Fitting an antibody to glycine cleavage system H protein 2

How does an antibody grip a surface where exposed backbone, charged side chains and small hydrophobic groups lie side by side? Polar groups that give up their water need new partners, while nonpolar ones need a close fit. That is the problem posed by this site on bacterial glycine cleavage system H protein 2. All structures and binding outcomes here are computed predictions, not laboratory measurements.

The target sequence: MSNIPAELRFAESHEWARLEADGTVTVGISDHAQEALGDVVFVELPEIGKVFAAGDVAGVVESVKAASDIYSPVAGEVVEVNEALGDSPESLNSEPYSAWIFKVKPASAEADLAKLLDAAGYKGAIGE

The starting antibody Fv, with heavy and light variable domains: VH: QVQLVQSGAEVKKPGASVKVSCKASGYTFTSHNMHWVRQAPGQGLEWMGYIMPSRGRTKYNEKFRGKATMTSDTSASTAYMELSSLRSDDTAVYYCARAIQGTAYLPYWGQGTTVTVSS VL: DIVMTQSPSTLSASVGDRVTITCKASQDISNDLAWYQQKPGKAPKLLISDATSLQSGVPSRFSGSGSGTEFTLTISSLQPDDFATYFCQQALLLPTTFGQGTKLEIK

Numbering is sequential along each chain and follows no antibody scheme. Antibody residues are marked heavy or light; all others belong to the target. Each design mutates the working design, meaning the best one so far.

1. Heavy Q101H changes a CDR-H3 glutamine that grazes target S68, D69 and Y71. Is this version a better binder than the starting design? Prediction: no, it is a poorer one. The histidine rests against S68, and its rigid ring may suit these surroundings less well than a flexible amide. The mutation is set aside.

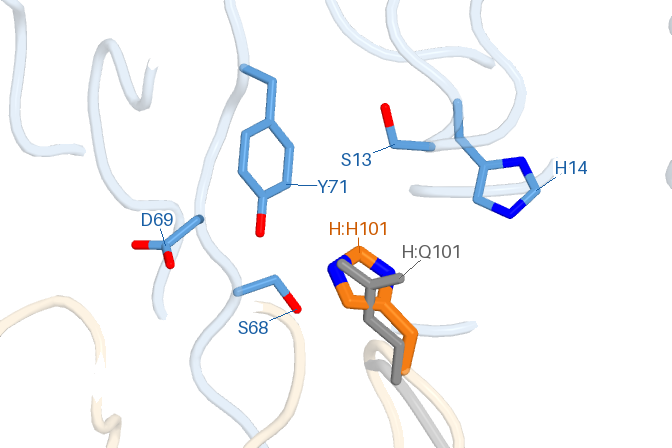
Heavy Q101H, with the old side chain in gray, the new one in orange, and target S13, H14, S68, D69 and Y71 in blue. Throughout, dashed lines are the polar contacts of just the one model drawn; only those that persist from model to model count as bonds in the text.

2. Light L93Y replaces a CDR-L3 leucine that leans on target V64. Is binding weaker or stronger? Prediction: neither, it is about the same. Tyrosine also lies against V64, so the larger ring apparently adds little. The working design keeps its leucine.

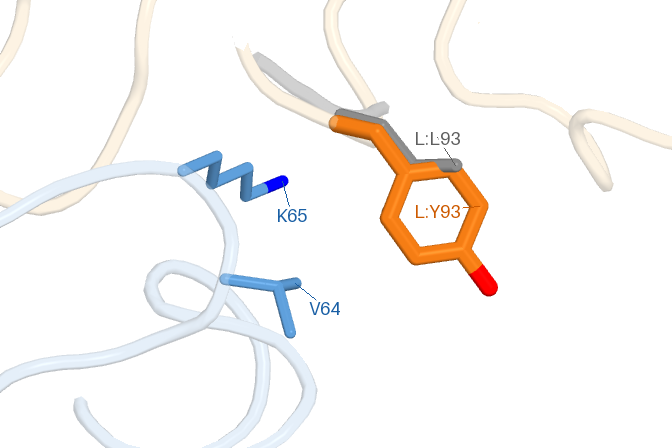
Light L93Y beside target V64 and K65.

3. Heavy S54G removes a CDR-H2 hydroxyl that hydrogen-bonds to target D69. Alongside it, light L94H replaces a CDR-L3 leucine that rests on K65 and shares a backbone hydrogen bond with V64. Would the pair impair recognition? Prediction: yes, severely. The model cannot place the antibody reliably, leaving no new contacts to read. Losing the hydroxyl, the leucine or both could be responsible, and neither mutation is kept.

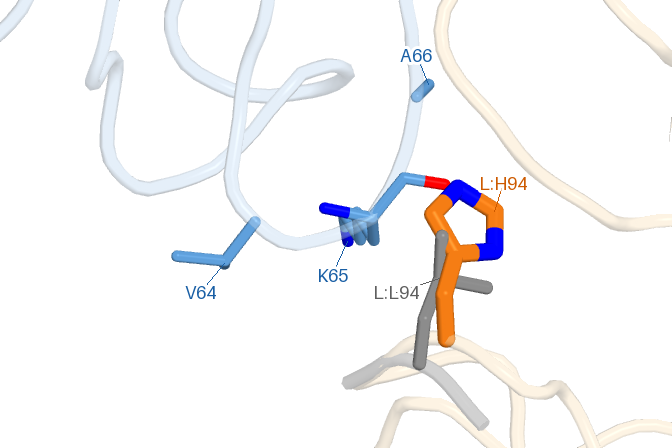
Light L94H with target V64, K65 and A66.

4. Light L94R changes only that leucine beside target V64 and K65. Does it compromise binding relative to the working design? Prediction: yes, badly. No dependable binding arrangement emerges. Arginine would put a positive charge near K65, although a simple preference for leucine's nonpolar shape would fit the histidine design too. Leucine stays.

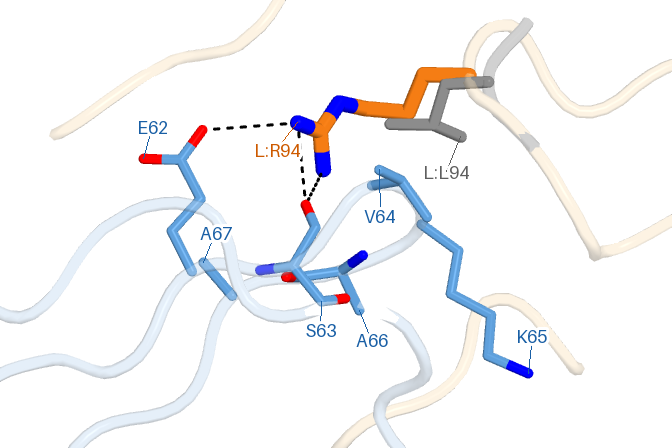
Light L94R with target E62, S63, V64, K65, A66 and A67.

5. Heavy S31L in CDR-H1 and heavy K59H in CDR-H2 alter residues that only brush target Y71 and E62, respectively. Do they give the target a stronger partner? Prediction: no, a far weaker one. The modelled complex becomes uncertain, and the faint original contacts do not explain so large a loss. Both mutations are dropped.

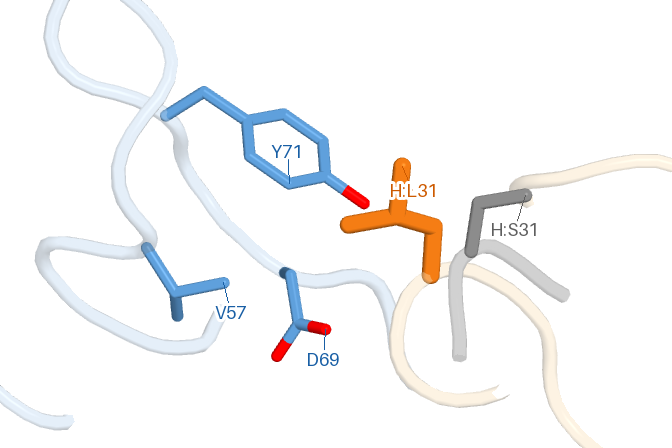
Heavy S31L near target V57, D69 and Y71.

6. Heavy M52Y replaces a CDR-H2 methionine nestled against target V60, A67, S68 and D69. Is it likely to loosen the antibody's hold? Prediction: yes, greatly. There is no trustworthy geometry to inspect, but a broad, rigid ring may be unable to follow a surface that methionine can bend along. Methionine remains.

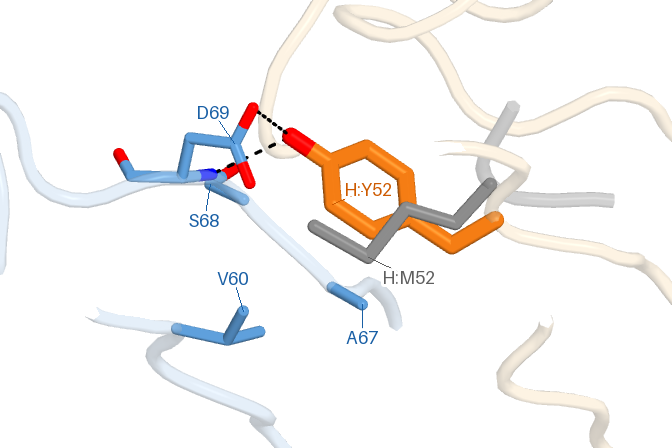
Heavy M52Y with target V60, A67, S68 and D69.

7. Light L93E puts an acid in place of the leucine that touches target V64. Is this a better binder than the working design? Prediction: no, they are on par. Glutamate only skims V64 and K65, forming no salt bridge. Since tyrosine is also tolerated, this side chain probably contributes little. The working design is unchanged.

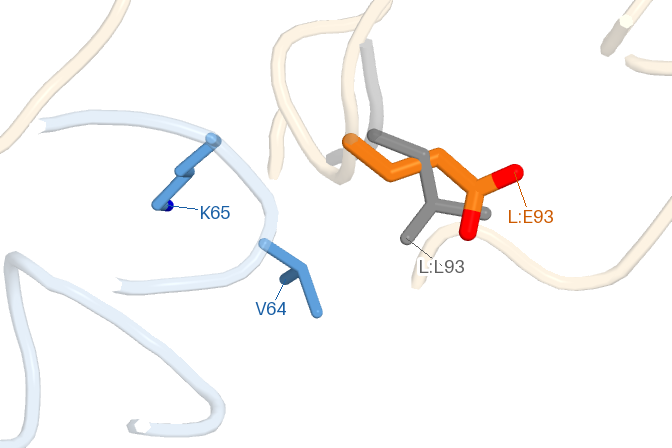
Light L93E beside target V64 and K65.

8. Heavy A104L enlarges a CDR-H3 alanine that just reaches target K65. Is binding weaker or stronger? Prediction: much stronger. Leucine settles against K65, plausibly covering the hydrocarbon stem that carries the lysine's charge. The gain comes even though heavy R57 loses its salt bridge to E62. This becomes the working design.

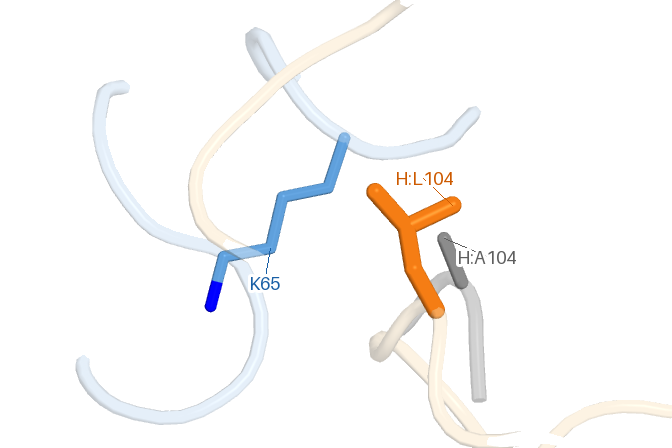
Heavy A104L next to target K65.

9. Heavy H32N changes a CDR-H1 histidine that has no lasting contact with the target. Would it impair recognition? Prediction: no, recognition stays about steady. Asparagine does not engage the target either, which may explain the indifference. A backbone hydrogen bond appears from light A91 to K65 without evident benefit, and the mutation is not carried forward.

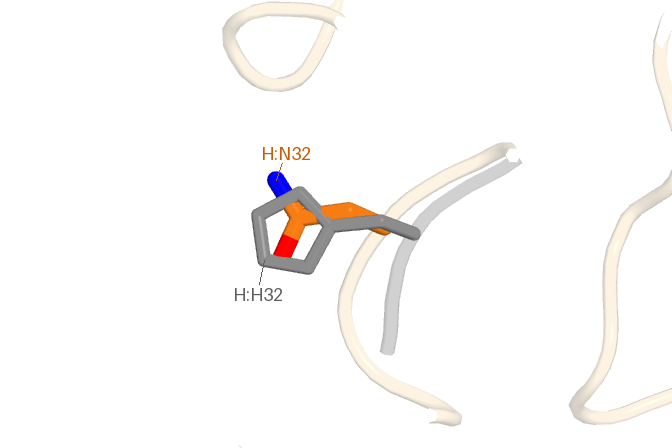
Heavy H32N, with no target residue close enough to be drawn.

10. Heavy M52L swaps the methionine lying across target V60, A67, S68 and D69, while heavy Q101H replaces a glutamine that now grazes A36. Do they compromise binding? Prediction: yes, severely. The model finds no convincing placement. Branched leucine may fit poorly where unbranched methionine sits, but the histidine is unfavorable in design 1 and could share the blame. Both are discarded.

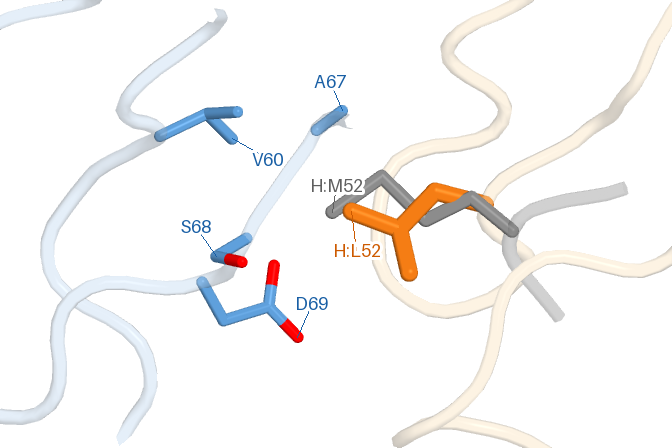
Heavy M52L with target V60, A67, S68 and D69.

11. Heavy Q101H and heavy G102F change neighbors in CDR-H3. In the working design, the glutamine brushes target A36, and the glycine lightly touches A36, L37, K65, A66 and S68. Does the target get a stronger partner? Prediction: yes, a stronger one. Histidine hydrogen-bonds to the backbone of D69, and phenylalanine nestles among H14, A33, A36, L37 and S68. Elsewhere, light A91 gains a backbone hydrogen bond to K65, while heavy R55 loses its hydrogen bond to the G59 backbone and heavy K59 its salt bridge to E62. The phenyl ring plausibly buries surface that glycine leaves uncovered, but it is never introduced alone, so credit belongs to the pair. Both join heavy A104L in the working design.

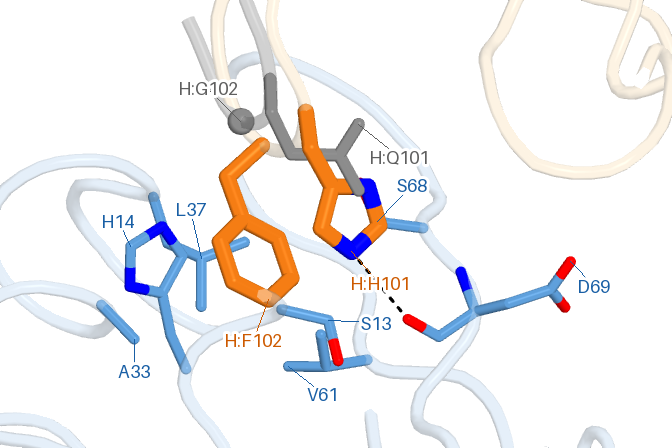
Heavy G102F and heavy Q101H with target S13, H14, A33, L37, V61, S68 and D69.

12. Heavy S31F enlarges the serine that skims target Y71, and heavy F102S removes the ring lying among H14, A33, A36, L37 and S68. Is the hold likely to loosen? Prediction: yes, greatly. Heavy F31 rests on Y71, while heavy S102 still meets A36 and L37 and hydrogen-bonds to S68. Heavy R55 and heavy K59 gain salt bridges to E44 and E62, respectively, but heavy M52 slips off V60 and heavy H101 loses its bond to D69. The new polar contacts seem a poor exchange for the ring's packing, though either mutation could contribute. Neither is kept.

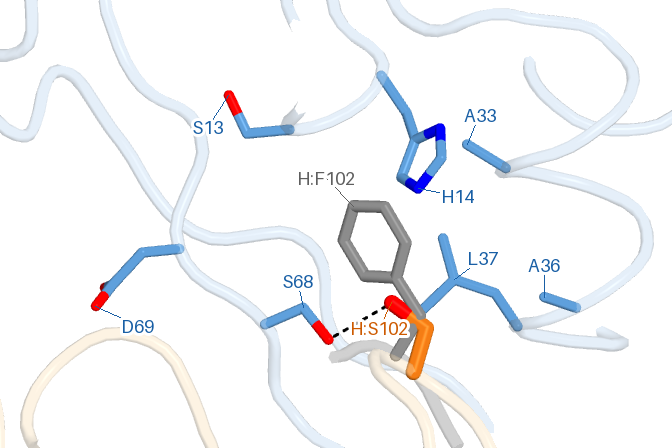
Heavy F102S with target S13, H14, A33, A36, L37, S68 and D69.

13. Heavy S31F, at the serine near target Y71, is now paired with light A91D, at a CDR-L3 alanine whose backbone hydrogen-bonds to K65. Is this a better binder? Prediction: no, a poorer one. Heavy F31 lies against Y71 and makes a backbone hydrogen bond to it. Light D91 keeps its backbone bond and adds packing and a salt bridge with K65, but light D32 loses its own bridge to that lysine. The acids may compete for the same charge, or the bulk of heavy F31 may be a liability here and in design 12. The working design stands.

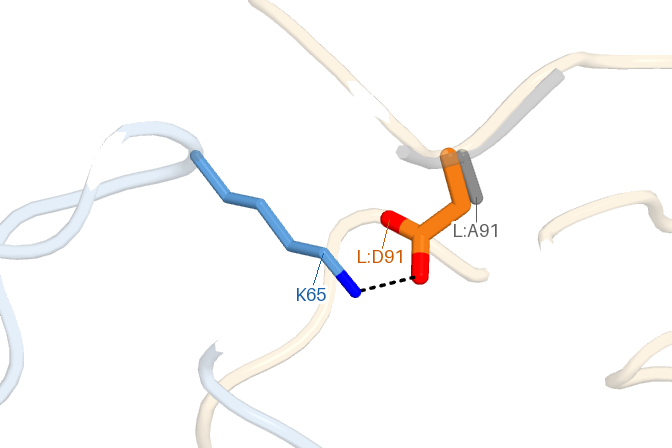
Light A91D next to target K65.

14. Heavy M52N puts a short amide in place of the methionine that covers target V60, A67, S68 and D69. Is binding weaker or stronger? Prediction: much weaker. Asparagine makes only glancing contact with A67 and D69, and a new salt bridge from heavy R55 to E44 does not compensate. Together with the tyrosine and leucine designs, this suggests that reach, flexibility and nonpolar character all matter here. Methionine is retained.

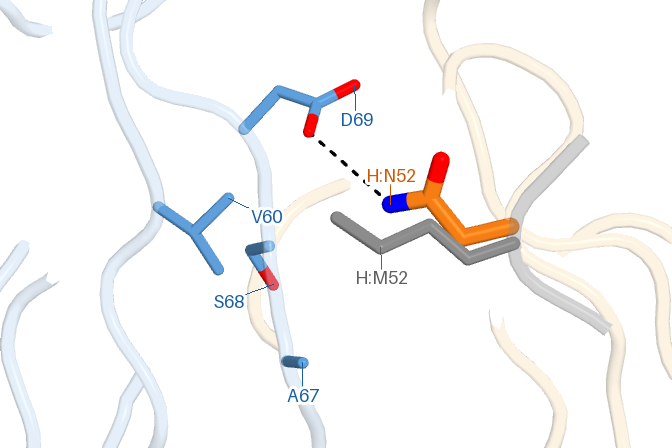
Heavy M52N with target V60, A67, S68 and D69.

The best overall is design 11, carrying heavy Q101H, heavy G102F and heavy A104L. It is predicted to bind far better than the starting antibody, and its interface is modelled with confidence.

The final sequence: VH: QVQLVQSGAEVKKPGASVKVSCKASGYTFTSHNMHWVRQAPGQGLEWMGYIMPSRGRTKYNEKFRGKATMTSDTSASTAYMELSSLRSDDTAVYYCARAIHFTLYLPYWGQGTTVTVSS VL: DIVMTQSPSTLSASVGDRVTITCKASQDISNDLAWYQQKPGKAPKLLISDATSLQSGVPSRFSGSGSGTEFTLTISSLQPDDFATYFCQQALLLPTTFGQGTKLEIK

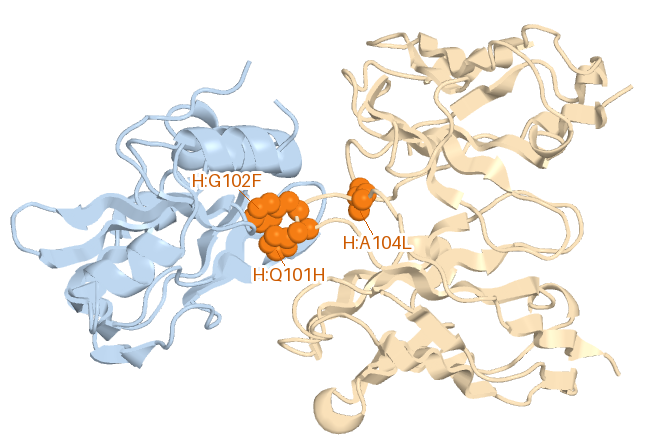
The whole final complex, with the target in pale blue, the antibody in pale orange, and side chains that differ from the start as orange spheres.

What does this target want from a binder? Along the strand from V64 to D69, the predictions favor hydrogen bonds combined with close packing. Heavy N33 and heavy Y50 bond to the A67 backbone, and light L94 pairs with the V64 backbone. Flexible, nonpolar heavy M52 lies across the strand and reaches V60. The target's acids take polar or positive partners: heavy S54 and heavy R55 for D69, and heavy R57 for E44.

Around target K65, the favored arrangement is leucine at heavy 104 and light 94, with light D32 meeting the charge and the light A91 backbone adding a hydrogen bond. Toward the helical patch of A33, A36 and L37, it is an aromatic ring at heavy 102, accompanied by a histidine at heavy 101 that bonds to the D69 backbone. Light 93 is permissive, accepting leucine, tyrosine or glutamate.

The predictions argue against replacing heavy M52, placing arginine at light 94, or introducing heavy H101 alone. With less certainty, because the mutations come in pairs, they also discourage shrinking heavy F102, removing the heavy S54 hydroxyl, adding bulk at heavy 31, and crowding another acid beside K65. In these models, an extra salt bridge does not make up for lost packing.